# Binder edits on an acid-rich site of a DUF3558 domain-containing protein

An arginine set among acids is the most distinctive feature of this site. It belongs to the DUF3558 domain-containing protein from Amycolatopsis, and the binder is a 63-residue minibinder.

Target sequence: MPALPRTVVAAALVVSGCTSTVSGVAGPATRPSSEPPELPARQRELPLRDADPCALLTSAQLDQLGENGAPRRLPEDSQRDGPTCAFDVDARPPTYTYYLEVIGNADIEDWRTGAHRRASMVQQPVAVPGFPALVNYAPSEGIQDCETLVGVAQGQTLRAQMAPDDRSFTQQQLCDMATNVAKLAVQTLETLK
Starting binder sequence: MFERYYDYYRRFEPPGYRPFRDFLFRLLRSGEIDFDEYIELNREGRRYLVRRGYLDPDYYYYR

Modelled complex:
């Protein structure tokens, strides 16, 4: 009983809208699920291009996340879109690693509709206060990881990824964890300007 | 399967659990291995590194 009434907010429109928006939105109905809605505008620009990805989480934030050891810079041959740091949560199973990636040559729009968009990926808008953001994952090979992309500045994207070492997590949990890291990194990035 | 990937990794990297896990994750992202292979290779890597003294056997158990 409890969860159903919350969708009622749009009952007057949503019930008719559900039946009519699902079917009645003829033009965009050809591929409504394959293209995400427009993202909100950035409230400000947070330059990312020169940021050290290993400095984007403070020691307090690392403690909150359960990081075990020290931030670990990935080598340049890691097949990443920019400088990347690993943050390991691996003192006890289930083990996993967060990655933060500084992408200095692509805007978040490139994932939404541009050169980084891939038909095999599910993309969903997500709330990161002040910035456009997307969760992004590939469901075709089962639950593996999730990333949250944040459009921190024009032509610059922060990628936060949650990468588990087993199948202990649901897709939603992975994406929520990636989004939490993205929010923490944005908070830190705001202090570094 | 493990020996091939570990031998290739060792040509370019010192022994270490987290760097090997990064290498395996790169192979997963590129599609050379699937997630079940990633899990098994990572598990085998931990066991091997413990046997060789590069990883504390208590790594999984908080003390």
């Amino acid at each position: 009983m409890p969860a159903l009434p919350r969708t009622v907010v749009a009952a007057a429109l949503v019930v008719s809208g559900c039946t009519s928006t699902v079917s009645g939105v003829a033009g965009p109905a050809t591929r409504p699920s394959s293209e995400p809605p427009e993202l909100p505008a950035r409230q400000r620009e947070l330059p990312l291009r020169d940021a050290d990805p290993c400095a984007l989480l403070t020691s307090a934030q690392l403690d909150q996340l359960g990081e075990n050891g020290a931030p670990r810079r990935l080598p340049e041959d890691s097949q990443r879109d920019g400088p990347t740091c690993a943050f390991d949560v691996d003192a006890r199973p289930p083990t996993y690693t967060y990655y933060l990636e500084v992408i200095g040559n692509a805007d978040i729009e490139d994932w939404r509709t541009g050169a980084h968009r891939r038909a095999s990926m599910v993309q969903q808008p997500v709330a990161v206060p002040g910035f456009p953001a997307l969760v992004n994952y590939a469901p075709s090979e089962g639950i593996q990881d999730c990333e949250t992309l944040v459009g921190v500045a024009q032509g610059q994207t922060l990628r936060a990824q949650m990468a588990p070492d087993d199948r202990s997590f649901t897709q939603q949990q992975l994406c929520d964890m990636a989004t939490n890291v993205a929010k923490l990194a944005v908070q830190t990035l705001e202090t570094l300007k | 399967m493990f020996e091939r990937y570990y031998d290739y990794y060792r040509r370019f990297e010192p022994p270490g659990y987290r760097p090997f896990r990064d290498f395996l994750f790169r192979l997963l992202r590129s599609g050379e291995i699937d997630f079940d292979e990633y899990i098994e290779l990572n598990r085998e890597g931990r066991r091997y590194l413990v046997r060789r003294g590069y990883l504390d056997p208590d790594y999984y158990y908080y003390r």

The arginine is the target's R72. Around it lie the acids D88, D90 and D165, with the aromatic Y99 and, further along, the basic R80 and R167. The starting binder covers this surface mainly with its second and third helices. Binder R18 and R21 pair with the acids, D22 pairs with R72, and F25 and F35 supply aromatic bulk.

Structures and binding effects alike are computed, judged in silico from a model's view of the interface, and nothing is measured. Each mutant is compared with the template, the best design so far.

## 1. R to E at position 26, R to E at position 51

Both edits swap a base for an acid. On helix 2, R26 packs against the target's S78 and Q79. On helix 3, R51 has no steady target contact.

The mutant is predicted to bind better and becomes the template. E26 now hydrogen-bonds through its side chain to the backbone of Q79, while E51 still touches nothing. An acid probably suits the neighborhood of the target's R80 better than a base does, though the two edits are not separated.

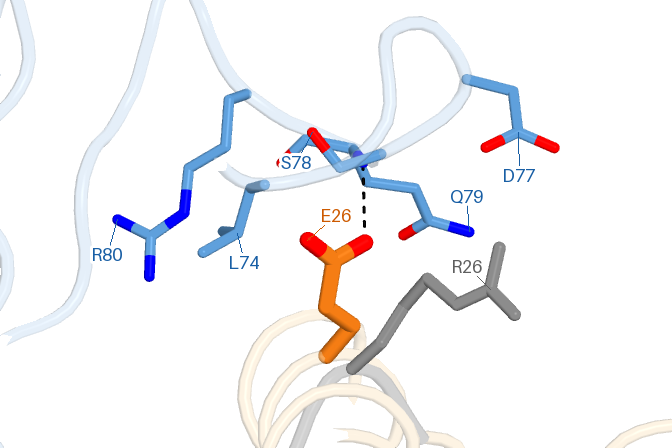
Close-up of R to E at position 26, with the old side chain gray, the new one orange, and target residues L74, D77, S78, Q79 and R80 blue. These views use one predicted model apiece and draw its polar contacts as dashes; some don't hold up in repeat predictions, and the text doesn't count them.

## 2. F to L at position 25, F to H at position 35

F25, on helix 2, packs on the target's Y99, D145, Q161 and A163. F35, on helix 3, packs on Q144, D166 and R167. One edit trims an aromatic to an aliphatic chain; the other makes the ring polar.

Computed binding goes down sharply, and the template stays. The model finds no dependable placement for either new residue. Losing two broad hydrophobic rings at once is a likely cause, but the share of each is unknown.

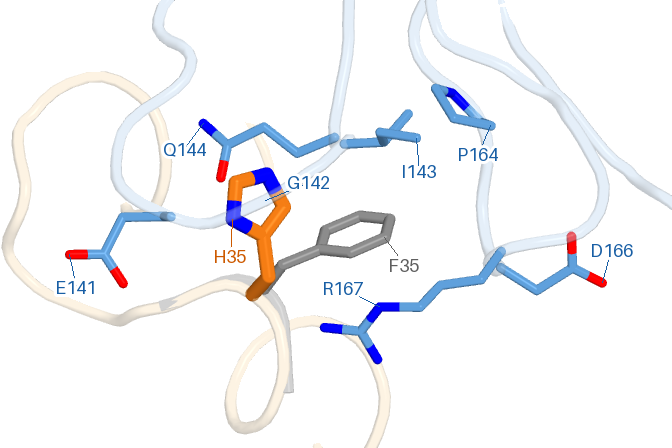
Close-up of F to H at position 35, laid onto the earlier design's pose, with target residues E141, G142, I143, Q144, P164, D166 and R167.

## 3. D to K at position 22, E to Q at position 26

Binder D22 forms a salt bridge with the target's R72, packs on L74 and hydrogen-bonds to Y99. E26 holds the backbone of Q79. The edits reverse the first charge and neutralize the second.

This mutant ranks far lower and is dropped. No reliable pose emerges, so there are no new contacts to read. Lysine would place a positive charge where an acid had paired with R72, which probably hurts.

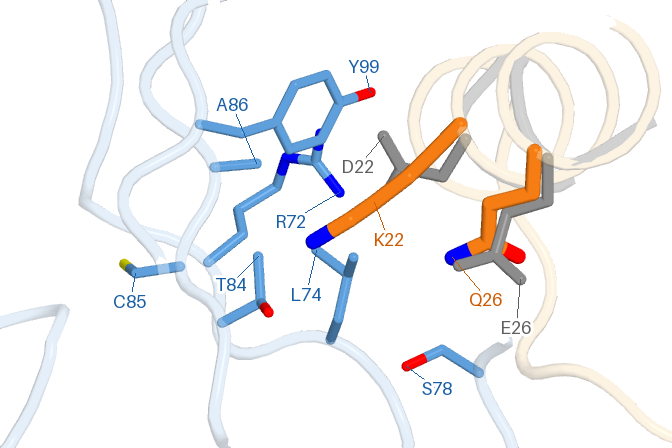
Close-up of D to K at position 22 and E to Q at position 26, laid onto the earlier design's pose, with target residues R72, L74, S78, T84, C85, A86 and Y99.

## 4. E to Q at position 26, F to W at position 35

E26 again starts with its hydrogen bond to the backbone of Q79, and F35 with its packing on Q144, D166 and R167. Here the acid becomes a neutral amide and the phenylalanine a larger aromatic.

The modelled interaction gets much weaker, so neither edit is kept. Q26 only grazes S78 and Q79. W35, by contrast, is well placed: its side chain hydrogen-bonds to the backbone of I143, and it packs on I143, Q144, P164 and R167. The contacts do not explain so large a drop.

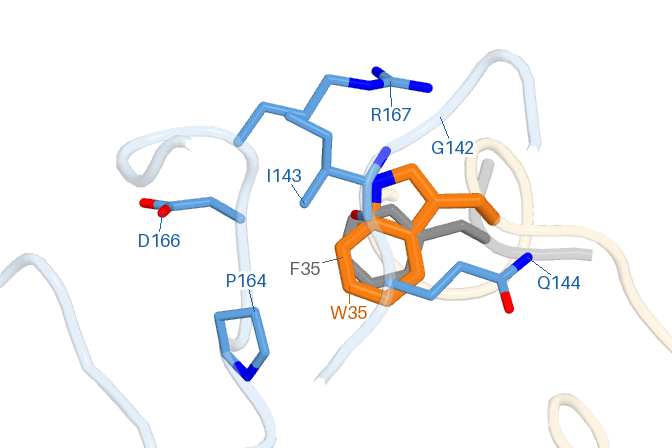
Close-up of F to W at position 35, with target residues G142, I143, Q144, P164, D166 and R167.

## 5. R to M at position 18, F to R at position 25

Binder R18 hydrogen-bonds to the backbone of the target's N68, packs on R72 and D88, and forms salt bridges with D88 and D90. F25 packs on Y99, D145, Q161 and A163. The edits remove a positive charge at one position and add one at the other.

The mutant is predicted to bind far worse, and the template is unchanged. Neither side chain is placed with confidence. Methionine cannot pair with D88 and D90, a plausible part of the loss.

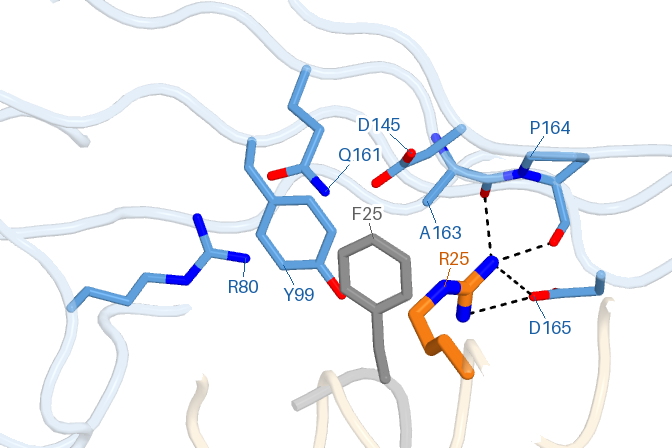
Close-up of F to R at position 25, with target residues R80, Y99, D145, Q161, A163, P164 and D165.

## 6. R to A at position 29, F to L at position 35

R29 reaches the backbone of the target's Q79 with a hydrogen bond and packs on R80, despite sitting near the like charges of R80 and R159. F35 packs on Q144, D166 and R167. Both edits shorten or slim the side chain.

Computed binding falls steeply, and the edits are discarded. The model commits to no pose. Alanine is too short and nonpolar to replace the arginine's hydrogen bond, but the part played by L35 cannot be separated.

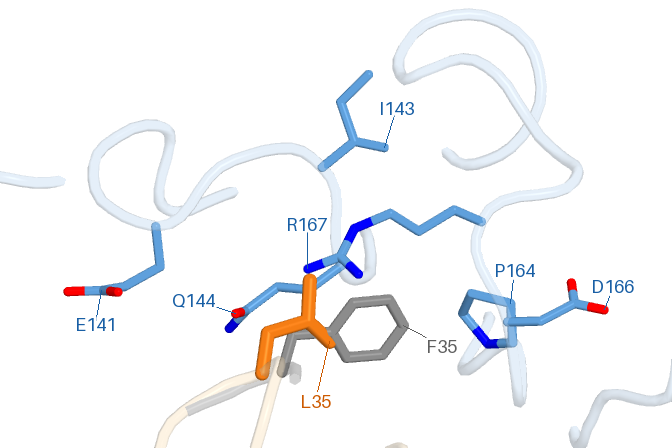
Close-up of F to L at position 35, laid onto the earlier design's pose, with target residues E141, I143, Q144, P164, D166 and R167.

## 7. S to A at position 30, Y to T at position 38

S30 hardly reaches the target's Q79. Y38, on helix 3, hydrogen-bonds to D165. The edits remove a hydroxyl at one position and an aromatic ring at the other.

This mutant ranks far below the template, which stays in place. No trustworthy contacts remain to compare. Since S30 contributes so little, the lost ring at position 38 is the likelier problem, though this is not isolated.

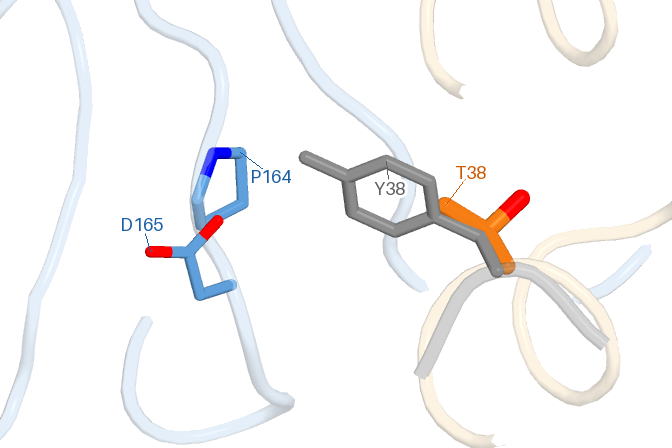
Close-up of Y to T at position 38, with target residues P164 and D165.

## 8. R to E at position 18, P to G at position 19

R18 still bridges D88 and D90 and holds the backbone of N68. Its neighbor P19 just grazes R72. One edit reverses a charge, and the other replaces a rigid residue with a flexible one.

The modelled interaction weakens greatly, and nothing is carried forward. The pose is unresolved. Glutamate would set an acid against the target's acids, so repulsion is a reasonable inference.

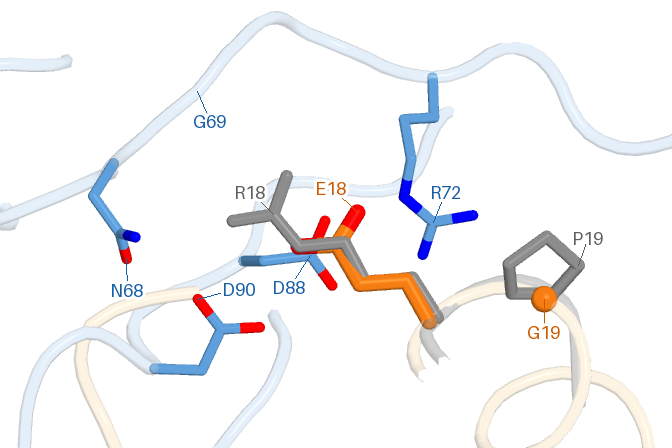
Close-up of R to E at position 18 and P to G at position 19, laid onto the earlier design's pose, with target residues N68, G69, R72, D88 and D90.

## 9. R to H at position 18, F to I at position 35

The same R18 contacts are at stake: the backbone of N68, R72, and the acids D88 and D90. F35 keeps its packing on Q144, D166 and R167. The edits bring in a smaller, weaker base and a branched aliphatic.

Predicted binding is far worse, and the template holds. Neither residue settles into a credible position. Histidine is shorter than arginine and often uncharged, so it is probably a poorer partner for two acids.

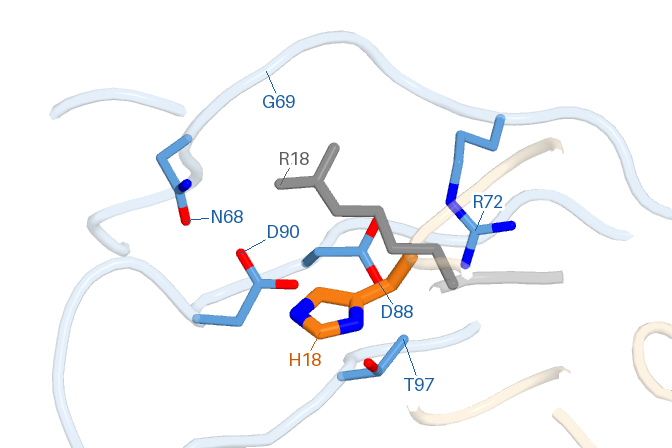
Close-up of R to H at position 18, laid onto the earlier design's pose, with target residues N68, G69, R72, D88, D90 and T97.

## 10. D to R at position 7, Y to F at position 38

D7, on helix 1, has no steady target contact. Y38 hydrogen-bonds to the target's D165. The first edit reverses a charge away from the interface; the second removes only a hydroxyl.

The mutant ranks much lower and is set aside. The model offers no firm pose, and the contacts do not show which edit is responsible.

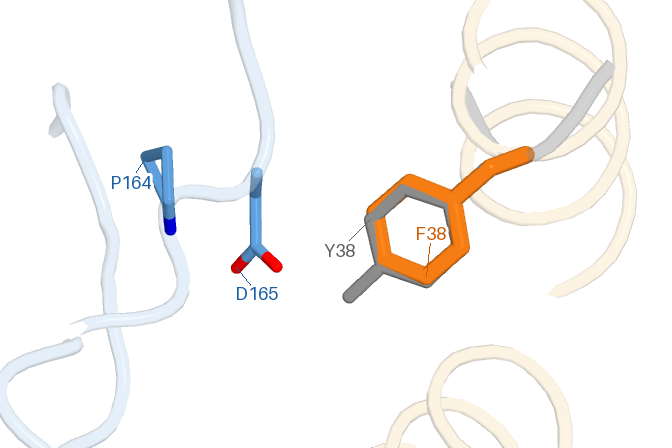
Close-up of Y to F at position 38, laid onto the earlier design's pose, with target residues P164 and D165.

## 11. F to H at position 25, F to M at position 35

F25 packs on Y99, D145, Q161 and A163; F35 packs on Q144, D166 and R167. One ring becomes polar, and the other gives way to a flexible, unbranched hydrophobic chain.

The modelled interaction gets stronger, and both edits enter the template. H25 hydrogen-bonds to Y99 and D165 while still packing on Y99 and A163. M35 packs on Q144, P164, D165, D166 and R167, and its backbone hydrogen-bonds to that of G142. The new polar contacts at position 25 probably help, but the edits are credited only as a pair.

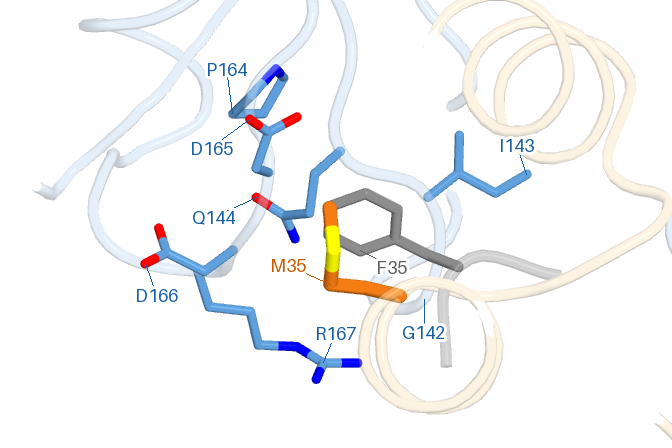
Close-up of F to M at position 35, with target residues G142, I143, Q144, P164, D165, D166 and R167.

## 12. R to H at position 21, S to M at position 30

Binder R21 forms salt bridges with three target acids, D88, D90 and D165. S30 has no steady contact. The edits weaken a base and enlarge a small polar residue.

Computed binding drops by a wide margin, leaving the template as it was. The pose is not credible enough to interpret. Histidine is a weaker base than arginine, which may undercut the pairing with those acids.

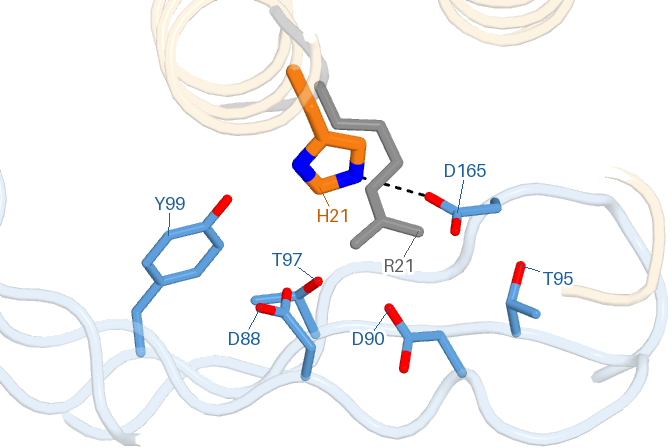
Close-up of R to H at position 21, with target residues D88, D90, T95, T97, Y99 and D165.

## 13. E to Y at position 26, R to D at position 63

In the current template, E26 forms a salt bridge with the target's R80. R63, near the chain end, only brushes N68, D90 and A91. The edits exchange an acid for an aromatic and a base for an acid.

The mutant is predicted to bind worse, though not drastically, and is not kept. Y26 packs on Q79, D63 touches nothing steadily, and M35 loses its packing on Q144 and D165. The lost charge pairing with R80 is a likely contributor.

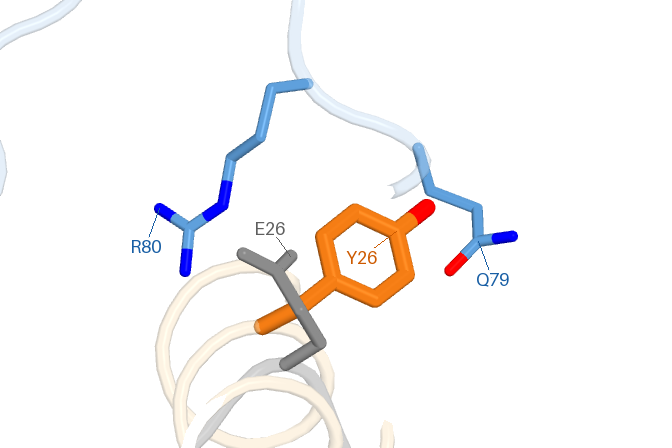
Close-up of E to Y at position 26, with target residues Q79 and R80.

## 14. R to E at position 4, Y to F at position 38

R4, on helix 1, has no steady target contact. Y38 both packs on and hydrogen-bonds to D165. The edits reverse a distant charge and remove a hydroxyl.

This mutant ranks higher and becomes the template. E4 remains out of contact, F38 keeps only the packing on D165, and M35 no longer packs on P164 or D165. The contacts do not explain the gain. They do suggest that the hydroxyl at position 38 is dispensable in this context.

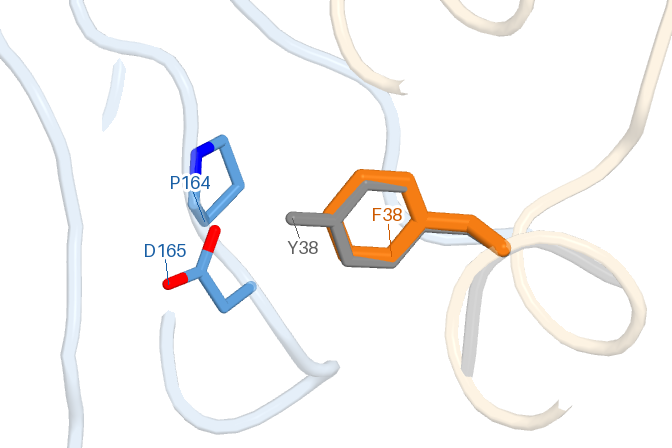
Close-up of Y to F at position 38, with target residues P164 and D165.

## 15. R to S at position 18, F to Y at position 38

R18 keeps its salt bridges with D88 and D90 and its hold on the backbone of N68. F38 packs on D165. The edits shorten a base to a small polar residue and restore a hydroxyl.

Predicted binding is far worse, and the template remains. S18 packs only on R72, whereas Y38 regains its hydrogen bond to D165. The missing charge at position 18 is the likelier cause, since serine cannot form salt bridges.

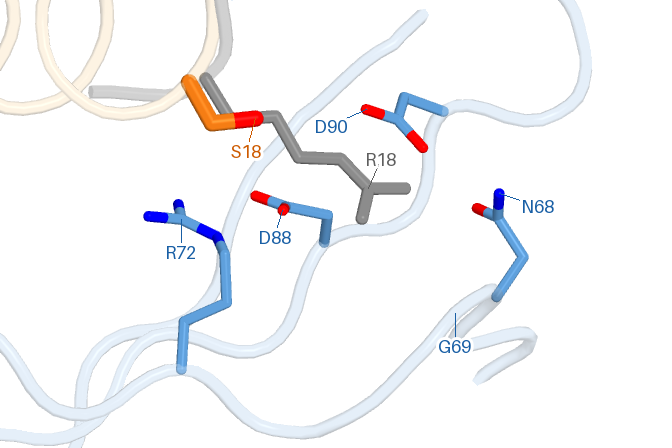
Close-up of R to S at position 18, with target residues N68, G69, R72, D88 and D90.

## 16. H to F at position 25, M to F at position 35

H25 hydrogen-bonds to Y99 and D165 and packs on Y99 and A163. M35 packs on D166 and R167. Both edits bring back the starting phenylalanines.

The modelled interaction gets weaker, and the template keeps H25 and M35. The pose shifts: F25 packs on Y99, D145, Q161 and A163, and F35 on I143, Q144, D166 and R167. Elsewhere, R29 loses a salt bridge with E147. Packing is broader but polar pairing is poorer, which may explain the decline.

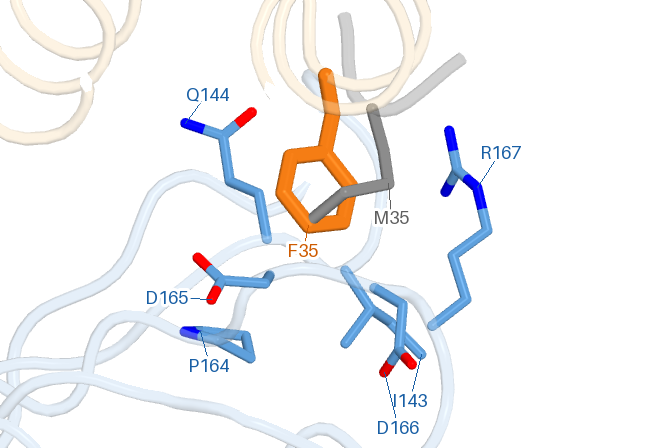
Close-up of M to F at position 35, with target residues I143, Q144, P164, D165, D166 and R167.

## 17. E to A at position 13, H to R at position 25

E13, in a loop, sits near the like charge of the target's D77. H25 hydrogen-bonds to Y99 and D165. The edits remove an acid and strengthen a base.

Computed binding is essentially unchanged, and the template is retained. A13 makes no steady contact. R25 forms a salt bridge with D165 and hydrogen-bonds to T97, Y99 and the backbone of A163. That gain may be offset by R21 moving close to the like-charged R72.

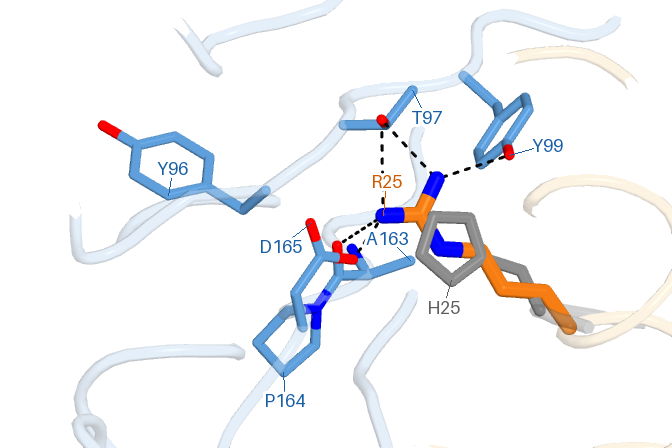
Close-up of H to R at position 25, with target residues Y96, T97, Y99, A163, P164 and D165.

## The final design

The overall best is the mutant with E4 and F38, which also carries E26, E51, H25 and M35. It ranks far above the starting design, and its modelled interface is confident.

Final binder sequence: MFEEYYDYYRRFEPPGYRPFRDFLHELLRSGEIDMDEFIELNREGRRYLVERGYLDPDYYYYR

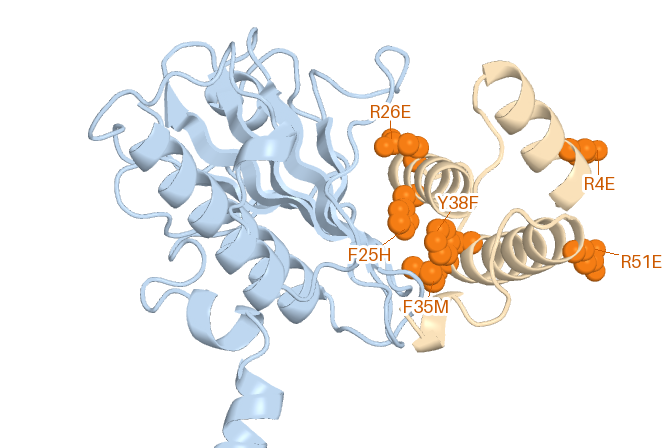
The whole final complex, with the target pale blue, the binder pale orange, and the side chains that differ from the start shown as orange spheres.

## What this target wants from a binder

The predictions favor matching charge on helix 2. Position 18 has the most consistent pattern: arginine faces D88 and D90, and methionine, glutamate, histidine and serine all appear in far weaker mutants, each alongside another edit. Arginine at position 21 and aspartate at position 22 likewise pair with the target's acids and with R72. Their replacements fare badly, but each was tried once and in company. The same holds for arginine at position 29.

Position 26 favors glutamate, near Q79 and R80; arginine, glutamine and tyrosine all sit in lower-ranked designs. Position 25 favors a side chain that combines packing with hydrogen bonding to Y99 and D165. Histidine does this, and arginine does about as well when R18 is present.

On helix 3, position 35 favors methionine, at least paired with H25. Phenylalanine is workable but ranks lower as part of a pair, and histidine, tryptophan, leucine and isoleucine appear only in far weaker mutants. Position 38 favors an aromatic ring over D165, with or without the hydroxyl. D36, which pairs with R167, and I39, Y60 and Y61 also line the modelled interface, but remain untested.

What to avoid is an acid facing D88 and D90, a base facing R72, or a neutral residue where a salt bridge is available. More contacts alone are no guarantee, as W35 shows. Because edits came in pairs, these are leanings rather than rules.